# A nanobody against holo-[acyl-carrier-protein] synthase

The target is holo-[acyl-carrier-protein] synthase from a Planctomycetota bacterium.

Target sequence: MDFPRIEQMIERHGDRFVDRVFTAAEKQYAGSHRNSVEKYAGRFAAKEAILKLIGTGWRGRIGWTDIEVVNDPAGRPEVRLSGEVQQIAQRLRIRQISISITHTANFAIASAVALADSNEPERL

Starting nanobody, numbered sequentially rather than by an antibody scheme: EVQLVESGGGQVETGGSLRLSCQASGSTSSILAMAWFRQRPGKEREFVATIFISSGSTTYGSSVKGRFTISRDNAKSTVYLQMNSLKPEDTAVYYCYALGVDSDSWGQGTQVTVSS

Backbone model:
Amino acid sequence: MDFPRIEQMIERHGDRFVDRVFTAAEKQYAGSHRNSVEKYAGRFAAKEAILKLIGTGWRGRIGWTDIEVVNDPAGRPEVRLSGEVQQIAQRLRIRQISISITHTANFAIASAVALADSNEPERL
Amino acid sequence: EVQLVESGGGQVETGGSLRLSCQASGSTSSILAMAWFRQRPGKEREFVATIFISSGSTTYGSSVKGRFTISRDNAKSTVYLQMNSLKPEDTAVYYCYALGVDSDSWGQGTQVTVSS
Repeated sequence: MDFPRIEQMIERHGDRFVDRVFTAAEKQYAGSHRNSVEKYAGRFAAKEAILKLIGTGWRGRIGWTDIEVVNDPAGRPEVRLSGEVQQIAQRLRIRQISISITHTANFAIASAVALADSNEPERL
Repeated sequence: EVQLVESGGGQVETGGSLRLSCQASGSTSSILAMAWFRQRPGKEREFVATIFISSGSTTYGSSVKGRFTISRDNAKSTVYLQMNSLKPEDTAVYYCYALGVDSDSWGQGTQVTVSS
């Protein structure tokens, strides 16, 4: 996620964008840092990675706040799923998701890897 | 609000190609991802392809991977679906979908018919 683009979306759409995409916990985390744009960009990039991972299970509307990025005490990012995103993950028999978030001066990149049961096809 | 208009559907022989277009209008700066879905006769709507606008990252349904390519032209607010090596089972109504900041939008659909 490019930092100028996330900043532009916040300026253009304000709380409507932030509330649509980020949970209260994610807003508190990003807002508690001087580099809040960088933290928002990282969480946004992680949500895109999860949506890409489960994209074969999409049936329509996807709630961005159904994907929550939290940090454990060691600062490692973790993903919590809820709502329709959780239902899609269950249908795909996903048991564990690991994410990685990397920042540069200008953008954030995230990747996601899932472990799923081998007796279930990922095809929908 | 975003409005989506699909075009490029029609009839083509097995093994042929078609290119679908989806032009977005309205609040296009709010679009985060665009996708193609299809509904085959007697089936539920199914995922075909997605492109994320900011990253350019793409994902494909398993039945079309390697044959279909999603792409975009941000200056025209348009996404494309290049469909190659078409099969009779690709016969469907193809829908454009936009995942936005404020709301989600669907096009009206375009018919693709693949004959033998």

Every structure and binding outcome here is a prediction, with no experimental measurement behind it.

## CDR2 and CDR3 along the target's helices

Trial 1, F52→Y/S103→R, is predicted to bind more weakly than the starting design, which remains the incumbent. In CDR2, F52 rests against target E48, L51, K52 and W58, while S103 in CDR3 only grazes target R20. The variant cannot be placed reliably. Tyrosine may push a hydroxyl into a snug site, or the new arginine may be repelled by R20.

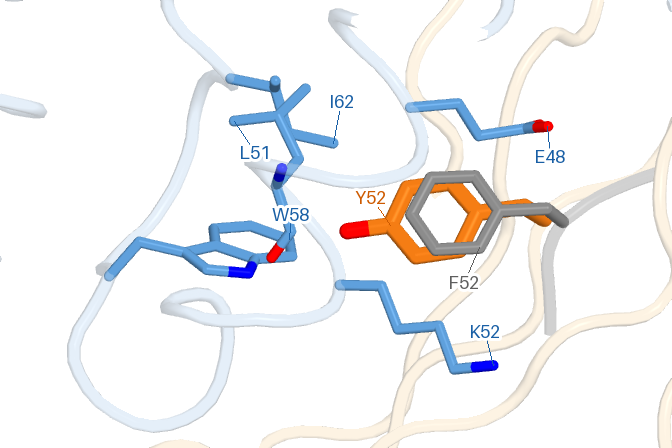
F52→Y near target E48, L51, K52 and W58, with the old side chain in gray, the new one in orange and target residues in blue. Each close-up shows one of several predicted models, with close polar atoms joined by dashes; the description keeps to bonds found in a majority of the models.

In trial 2, S55→I/D102→V scores below the incumbent. S55 in CDR2 lies just within reach of target E48, and D102 in CDR3 forms a salt bridge with target R16. No dependable pose emerges, but valine cannot make that bridge, and both substitutions put hydrocarbon beside charged groups.

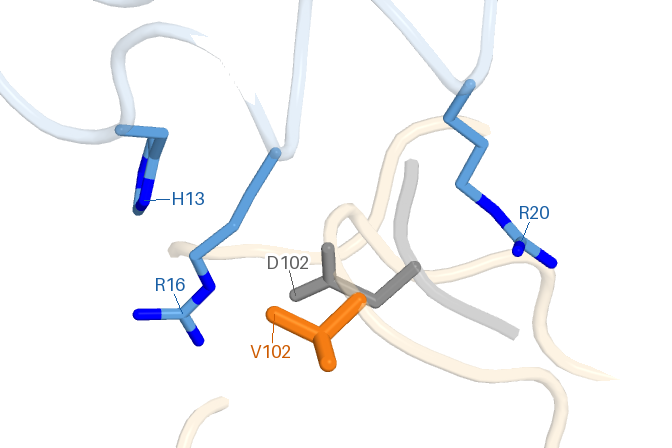
D102→V with target H13, R16 and R20.

Trial 3 makes G100→A/V101→I in CDR3, and predicted binding is improved. V101 touches target M9 and F17, with a backbone hydrogen bond to R20; the larger I101 lies along target H13, R16, F17 and R20. G100 skims R20, whereas A100 has no consistent partner. Elsewhere, binder S29 loses its hydrogen bond to target R12, and binder L32 and F47 part from target M9 and T56, respectively.

Isoleucine plausibly covers more of the helix, including the hydrocarbon stems of its arginines, and alanine may stiffen the loop. Neither can be credited alone, and both enter the new incumbent.

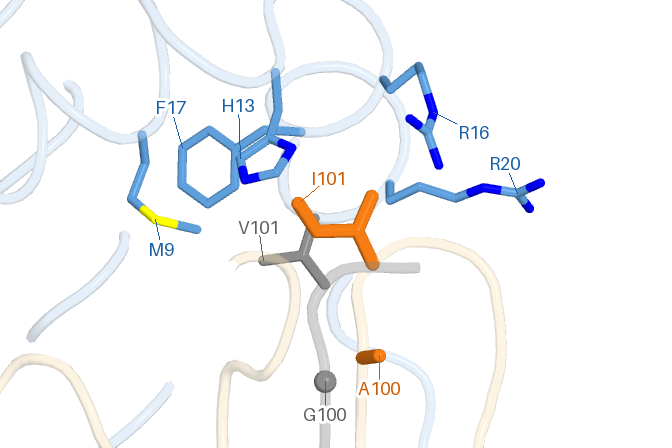
G100→A/V101→I with target M9, H13, R16, F17 and R20.

With T28→I/D102→E in trial 4, predicted binding is essentially unchanged, and the incumbent stays. Position 28 in CDR1 makes no regular contact as either residue, though neighboring S29 slips off target R12. E102 keeps the salt bridge to target R16, suggesting that either acid can reach this flexible partner.

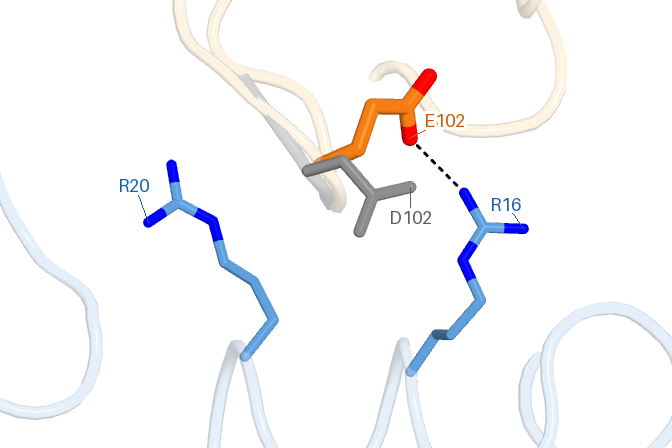
D102→E beside target R16 and R20.

## CDR2 beside target E48, CDR3 beside target R61

Trial 5, F52→D/S55→D, is predicted to destabilize the complex severely. In the incumbent, F52 nestles among target E48, L51, K52 and W64, and S55 hydrogen-bonds to E48. The variant has no trustworthy pose. Removing an aromatic ring and bringing two negative charges toward a glutamate could each be costly.

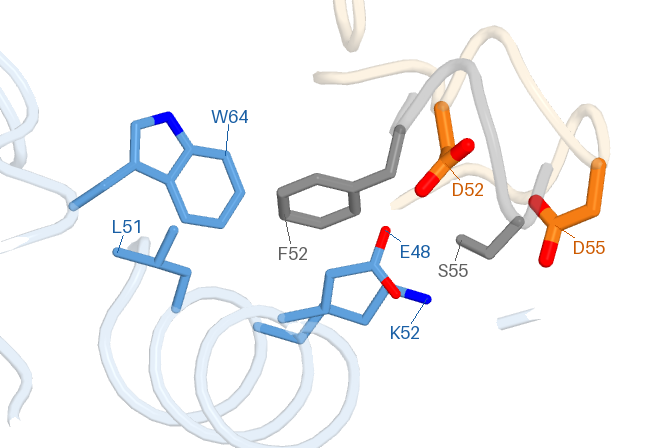
F52→D/S55→D with target E48, L51, K52 and W64.

I101→V/D104→S, in trial 6, underperforms in silico. Valine retains only target F17 from isoleucine's broad patch, and serine gives up the salt bridge from D104 to target R61. Binder F52 also leaves target W64. New contacts appear, from binder L32 to target F44 and binder F47 to target T56, along with a salt bridge from binder E44 to target R59, but they apparently do not compensate.

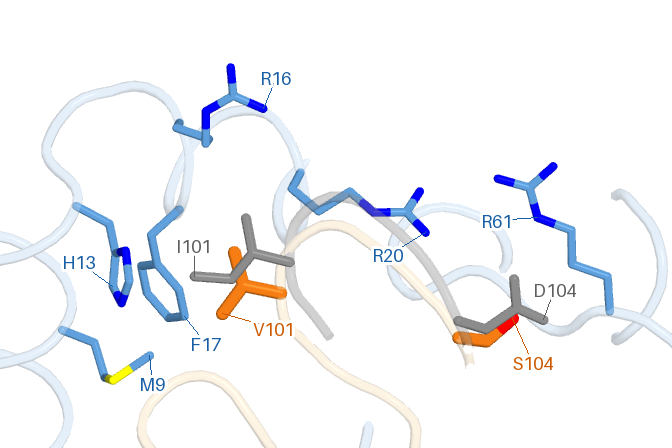
I101→V/D104→S with target H13, R16, F17, R20 and R61.

Trial 7, I101→V/D104→L, scores far below the incumbent, with no reliable placement. Again the side chain facing target F17 shrinks, and the acid facing target R61 disappears. This variant differs from the last only at position 104, so leucine appears less suitable there than serine, perhaps because a bulky nonpolar group sits poorly among arginines.

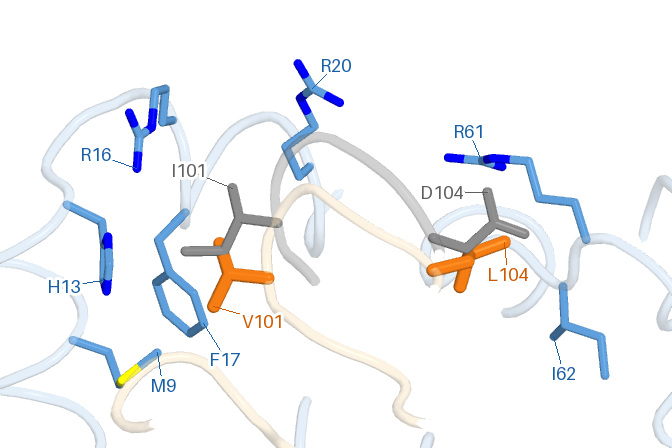
I101→V/D104→L with target F17, R20, R61 and I62.

## The CDR1 and CDR2 surface

In trial 8, S29→L/T50→W is predicted to bind more weakly. S29 in CDR1 leans on target R12 and hydrogen-bonds through its backbone to H13, while T50 in CDR2 brushes target W58. Both replacements are much larger and may crowd their neighbors, although the variant's pose is too uncertain to show a clash.

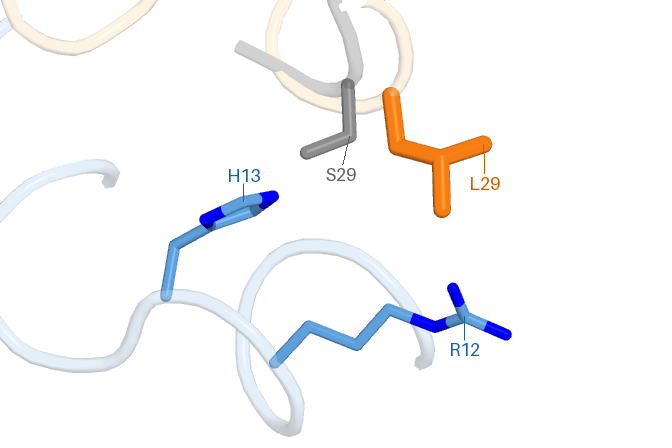
S29→L beside target R12 and H13.

Predicted binding is sharply reduced by L32→Y/I53→T in trial 9. L32 in CDR1 sits against target F17 and W64, whereas I53 in CDR2 makes only glancing contact with target R5. The new contacts cannot be established. A reasonable guess is that tyrosine is too long or too polar for the hydrophobic spot that leucine occupies.

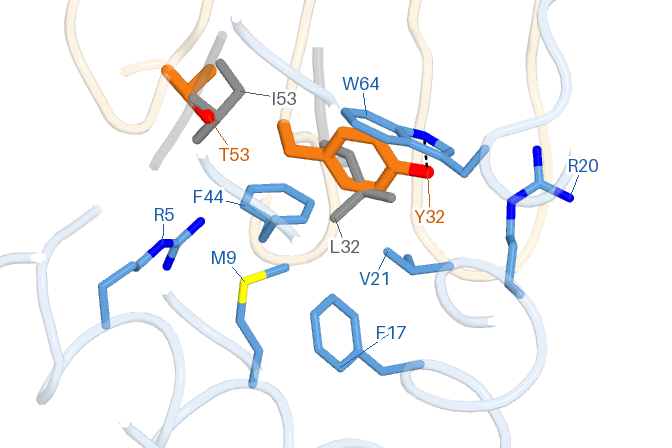
L32→Y/I53→T with target R5, F17, F44 and W64.

Trial 10, T50→S/F52→Y, underperforms badly in silico and yields no credible pose. Serine removes a methyl group near target W58, and tyrosine adds a hydroxyl to the ring lying against target L51 and W64. Tyrosine now appears in two weaker-scoring variants, which casts suspicion on the hydroxyl without isolating it.

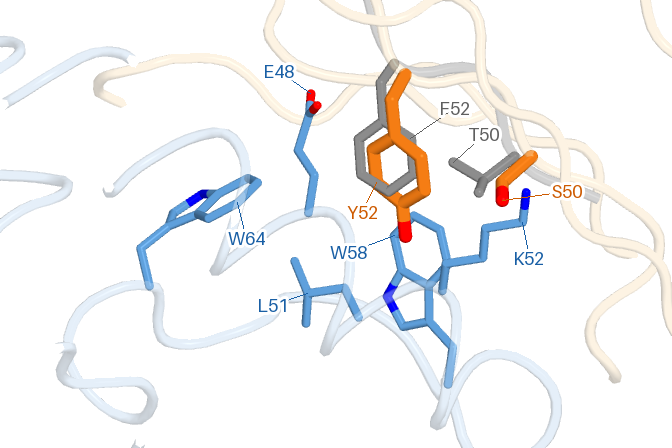
T50→S/F52→Y with target E48, L51, K52, W58 and W64.

S55→G/D102→P scores below the incumbent in trial 11. Glycine lacks the hydroxyl that bonds to target E48, and proline lacks the charge that pairs with target R16. Both also alter backbone freedom, glycine loosening it and proline restricting it. With the pose unresolved, lost bonds and changed loop shapes cannot be told apart.

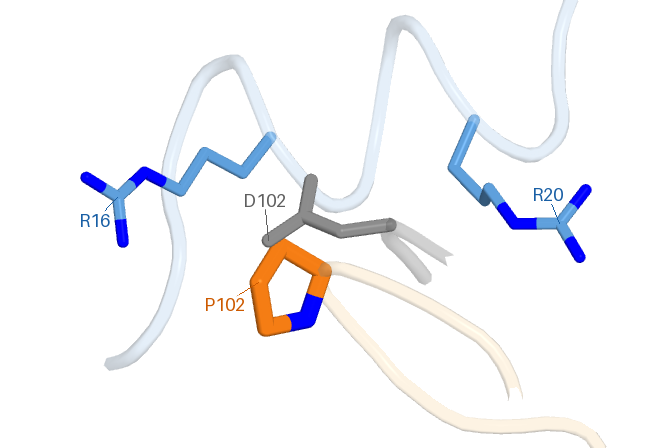
D102→P near target R16 and R20.

Trial 12 changes CDR2 with S55→V/T59→I, and predicted binding is reduced. Valine merely brushes target E48, where serine makes a hydrogen bond. I59 keeps threonine's contact with target K52 and adds target G55. However, binder F52 loses its contact with K52, binder S57 loses its hydrogen bond to that lysine, and binder S54 leaves target M1. The added hydrophobic contact seems not to repay the disturbed network.

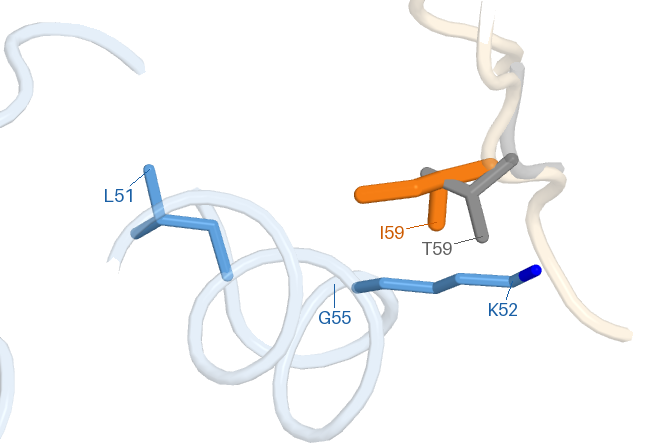
T59→I with target L51, K52 and G55.

## Position 101 and the target helix around F17

Trial 13, I101→T/D104→G, is predicted to bind much more weakly, and the variant finds no convincing position. Threonine is branched like isoleucine but smaller and polar, a likely poor match for target F17. Glycine removes the salt bridge to target R61 and may loosen CDR3.

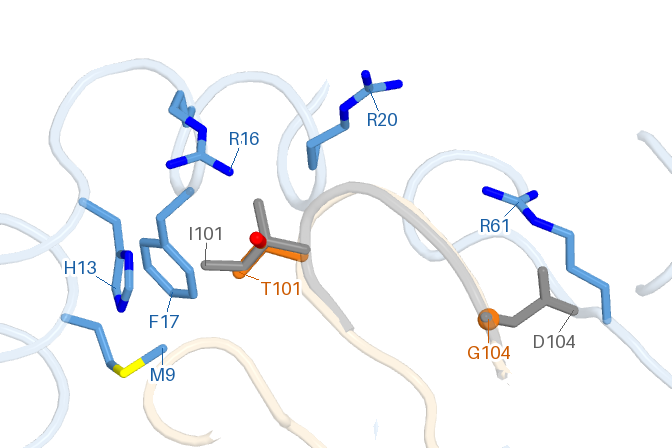
I101→T/D104→G laid onto the earlier design's pose, with target H13, R16, F17, R20 and R61.

In trial 14, F52→H/I101→V scores far below the incumbent. Histidine offers a smaller, more polar ring to target L51 and W64, while valine offers less surface to the target helix from H13 to R20. No reliable pose is available, but weakening two separate hydrophobic patches at once could explain the drop.

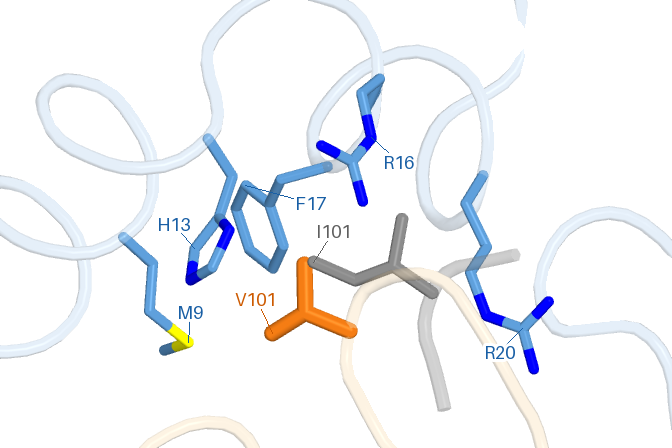
I101→V with target M9, H13, R16, F17 and R20.

I101→R/D102→S, in trial 15, is predicted to destabilize the complex strongly. Arginine brings positive charge to a position facing target R16 and R20, just as serine removes the acid paired with R16. Repulsion is a plausible cause, though the variant cannot be positioned well enough to confirm it.

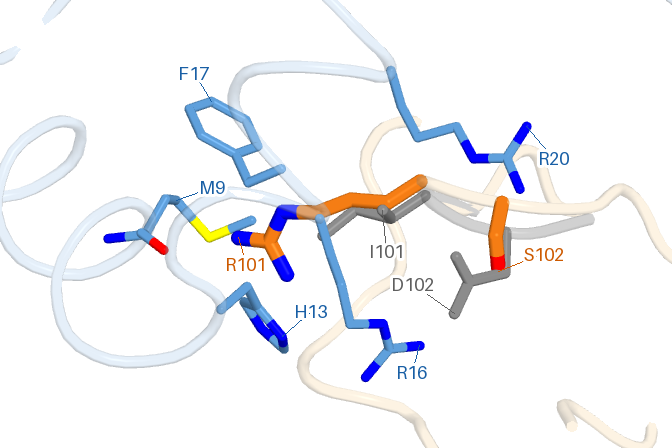
I101→R/D102→S laid onto the earlier design's pose, with target H13, R16, F17 and R20.

## CDR3 beside target I62 and W64

Trial 16, L99→N/D102→E, outperforms the incumbent in silico and replaces it. L99 simply rests on target W64, whereas N99 hydrogen-bonds to W64 and to the backbone of target I62, against which it also lies. E102 keeps the salt bridge to target R16 and adds close contact with it. Binder Y97 gains a hydrogen bond to the I62 backbone, A100 gains one from its own backbone to target R20, and F47 regains target T56, although I101 leaves R20.

An amide can satisfy the polar groups of a loop backbone and a tryptophan ring, which leucine cannot. Since D102→E accompanies no gain in trial 4, asparagine is the likelier source of the improvement, but it is never tried alone.

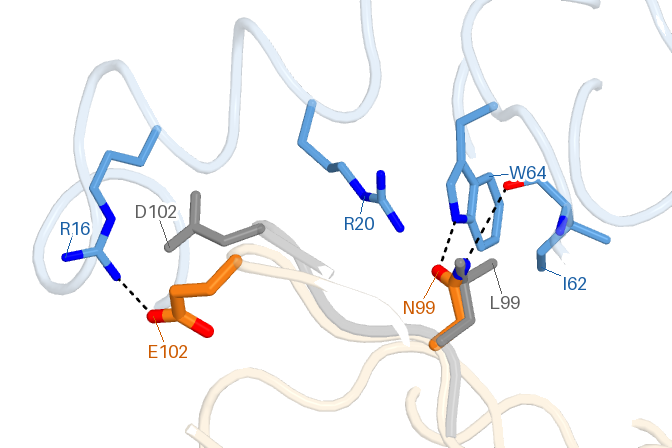
L99→N/D102→E with target R16, R20, I62 and W64.

## The margins of CDR1 and CDR2

With M34→T/I53→S in trial 17, predicted binding is improved, and both substitutions are carried forward. Position 34 in CDR1 has no lasting target contact before or after, and S53 grazes target R5 much as isoleucine does. Binder F47 and I101 lose contact with target T56 and M9, respectively. The contacts do not explain this gain.

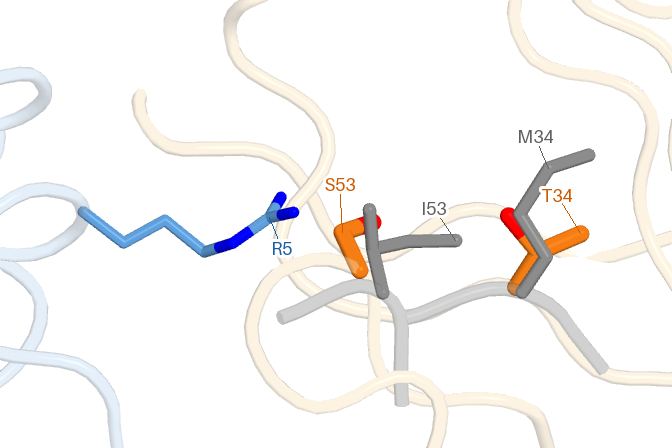
M34→T/I53→S with target R5.

Trial 18, S55→D/S57→G, scores about level with the incumbent, which is retained. D55 trades serine's hydrogen bond to target E48 for a salt bridge with target K52, while sitting close to E48's like charge. G57 gives up serine's hydrogen bond and most of its contact with K52. Elsewhere, binder S54 bonds to E48, binder R45 bonds to the backbone of target R59, and binder F47 returns to target T56.

Gains and losses may cancel. Aspartate is tolerated at 55 in this setting, which points toward F52→D as the larger problem in trial 5.

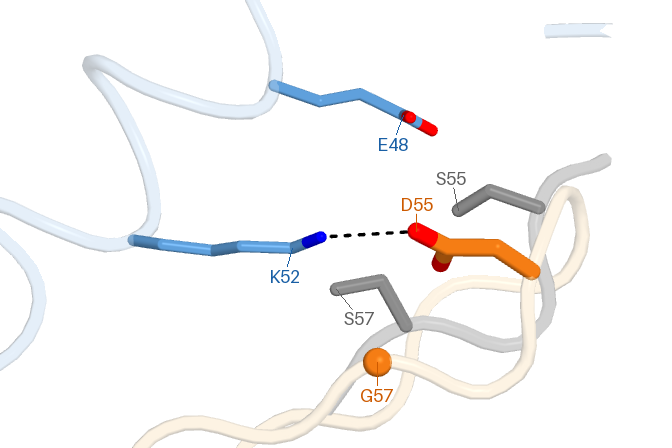
S55→D/S57→G with target E48 and K52.

## The interface as a whole

The best design is the trial 17 incumbent, carrying M34→T/I53→S/L99→N/G100→A/V101→I/D102→E. It is predicted to bind far more tightly than the starting nanobody, with moderate confidence in the modelled interface.

Final sequence: EVQLVESGGGQVETGGSLRLSCQASGSTSSILATAWFRQRPGKEREFVATIFSSSGSTTYGSSVKGRFTISRDNAKSTVYLQMNSLKPEDTAVYYCYANAIESDSWGQGTQVTVSS

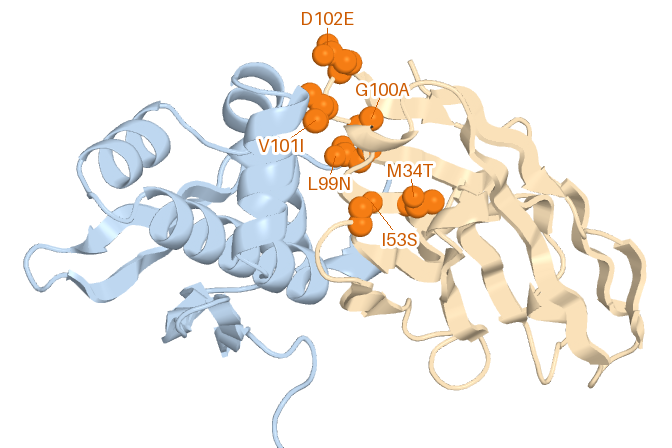
The final complex, with the target in pale blue, the nanobody in pale orange and side chains that differ from the start as orange spheres.

Because substitutions come in pairs, preferences at single positions are inferences. The predictions favor well-fitted hydrophobic side chains at the core: F52 against target L51 and W64, L32 against target F17 and W64, and I101 along target H13, R16 and F17. Framework F37 and F47, never varied, cover the target's W58 loop.

Around that core, the predictions favor complementary polar groups. Position 102 suits an acid for target R16, and position 104 an acid for target R20 or R61. N99, alongside Y97, supplies hydrogen bonding to the target's I62 backbone and also bonds to W64. In CDR2, serines at 55 and 57 meet target E48 and K52, though aspartate and glycine together do about as well.

The predictions argue against polar replacements for F52, tyrosine at 32, smaller or charged residues at 101, and added bulk at 29 and 50 together. They also disfavor nonpolar side chains at 55, stripping the acids from CDR3, and adding positive charge opposite the target's arginine-rich helix.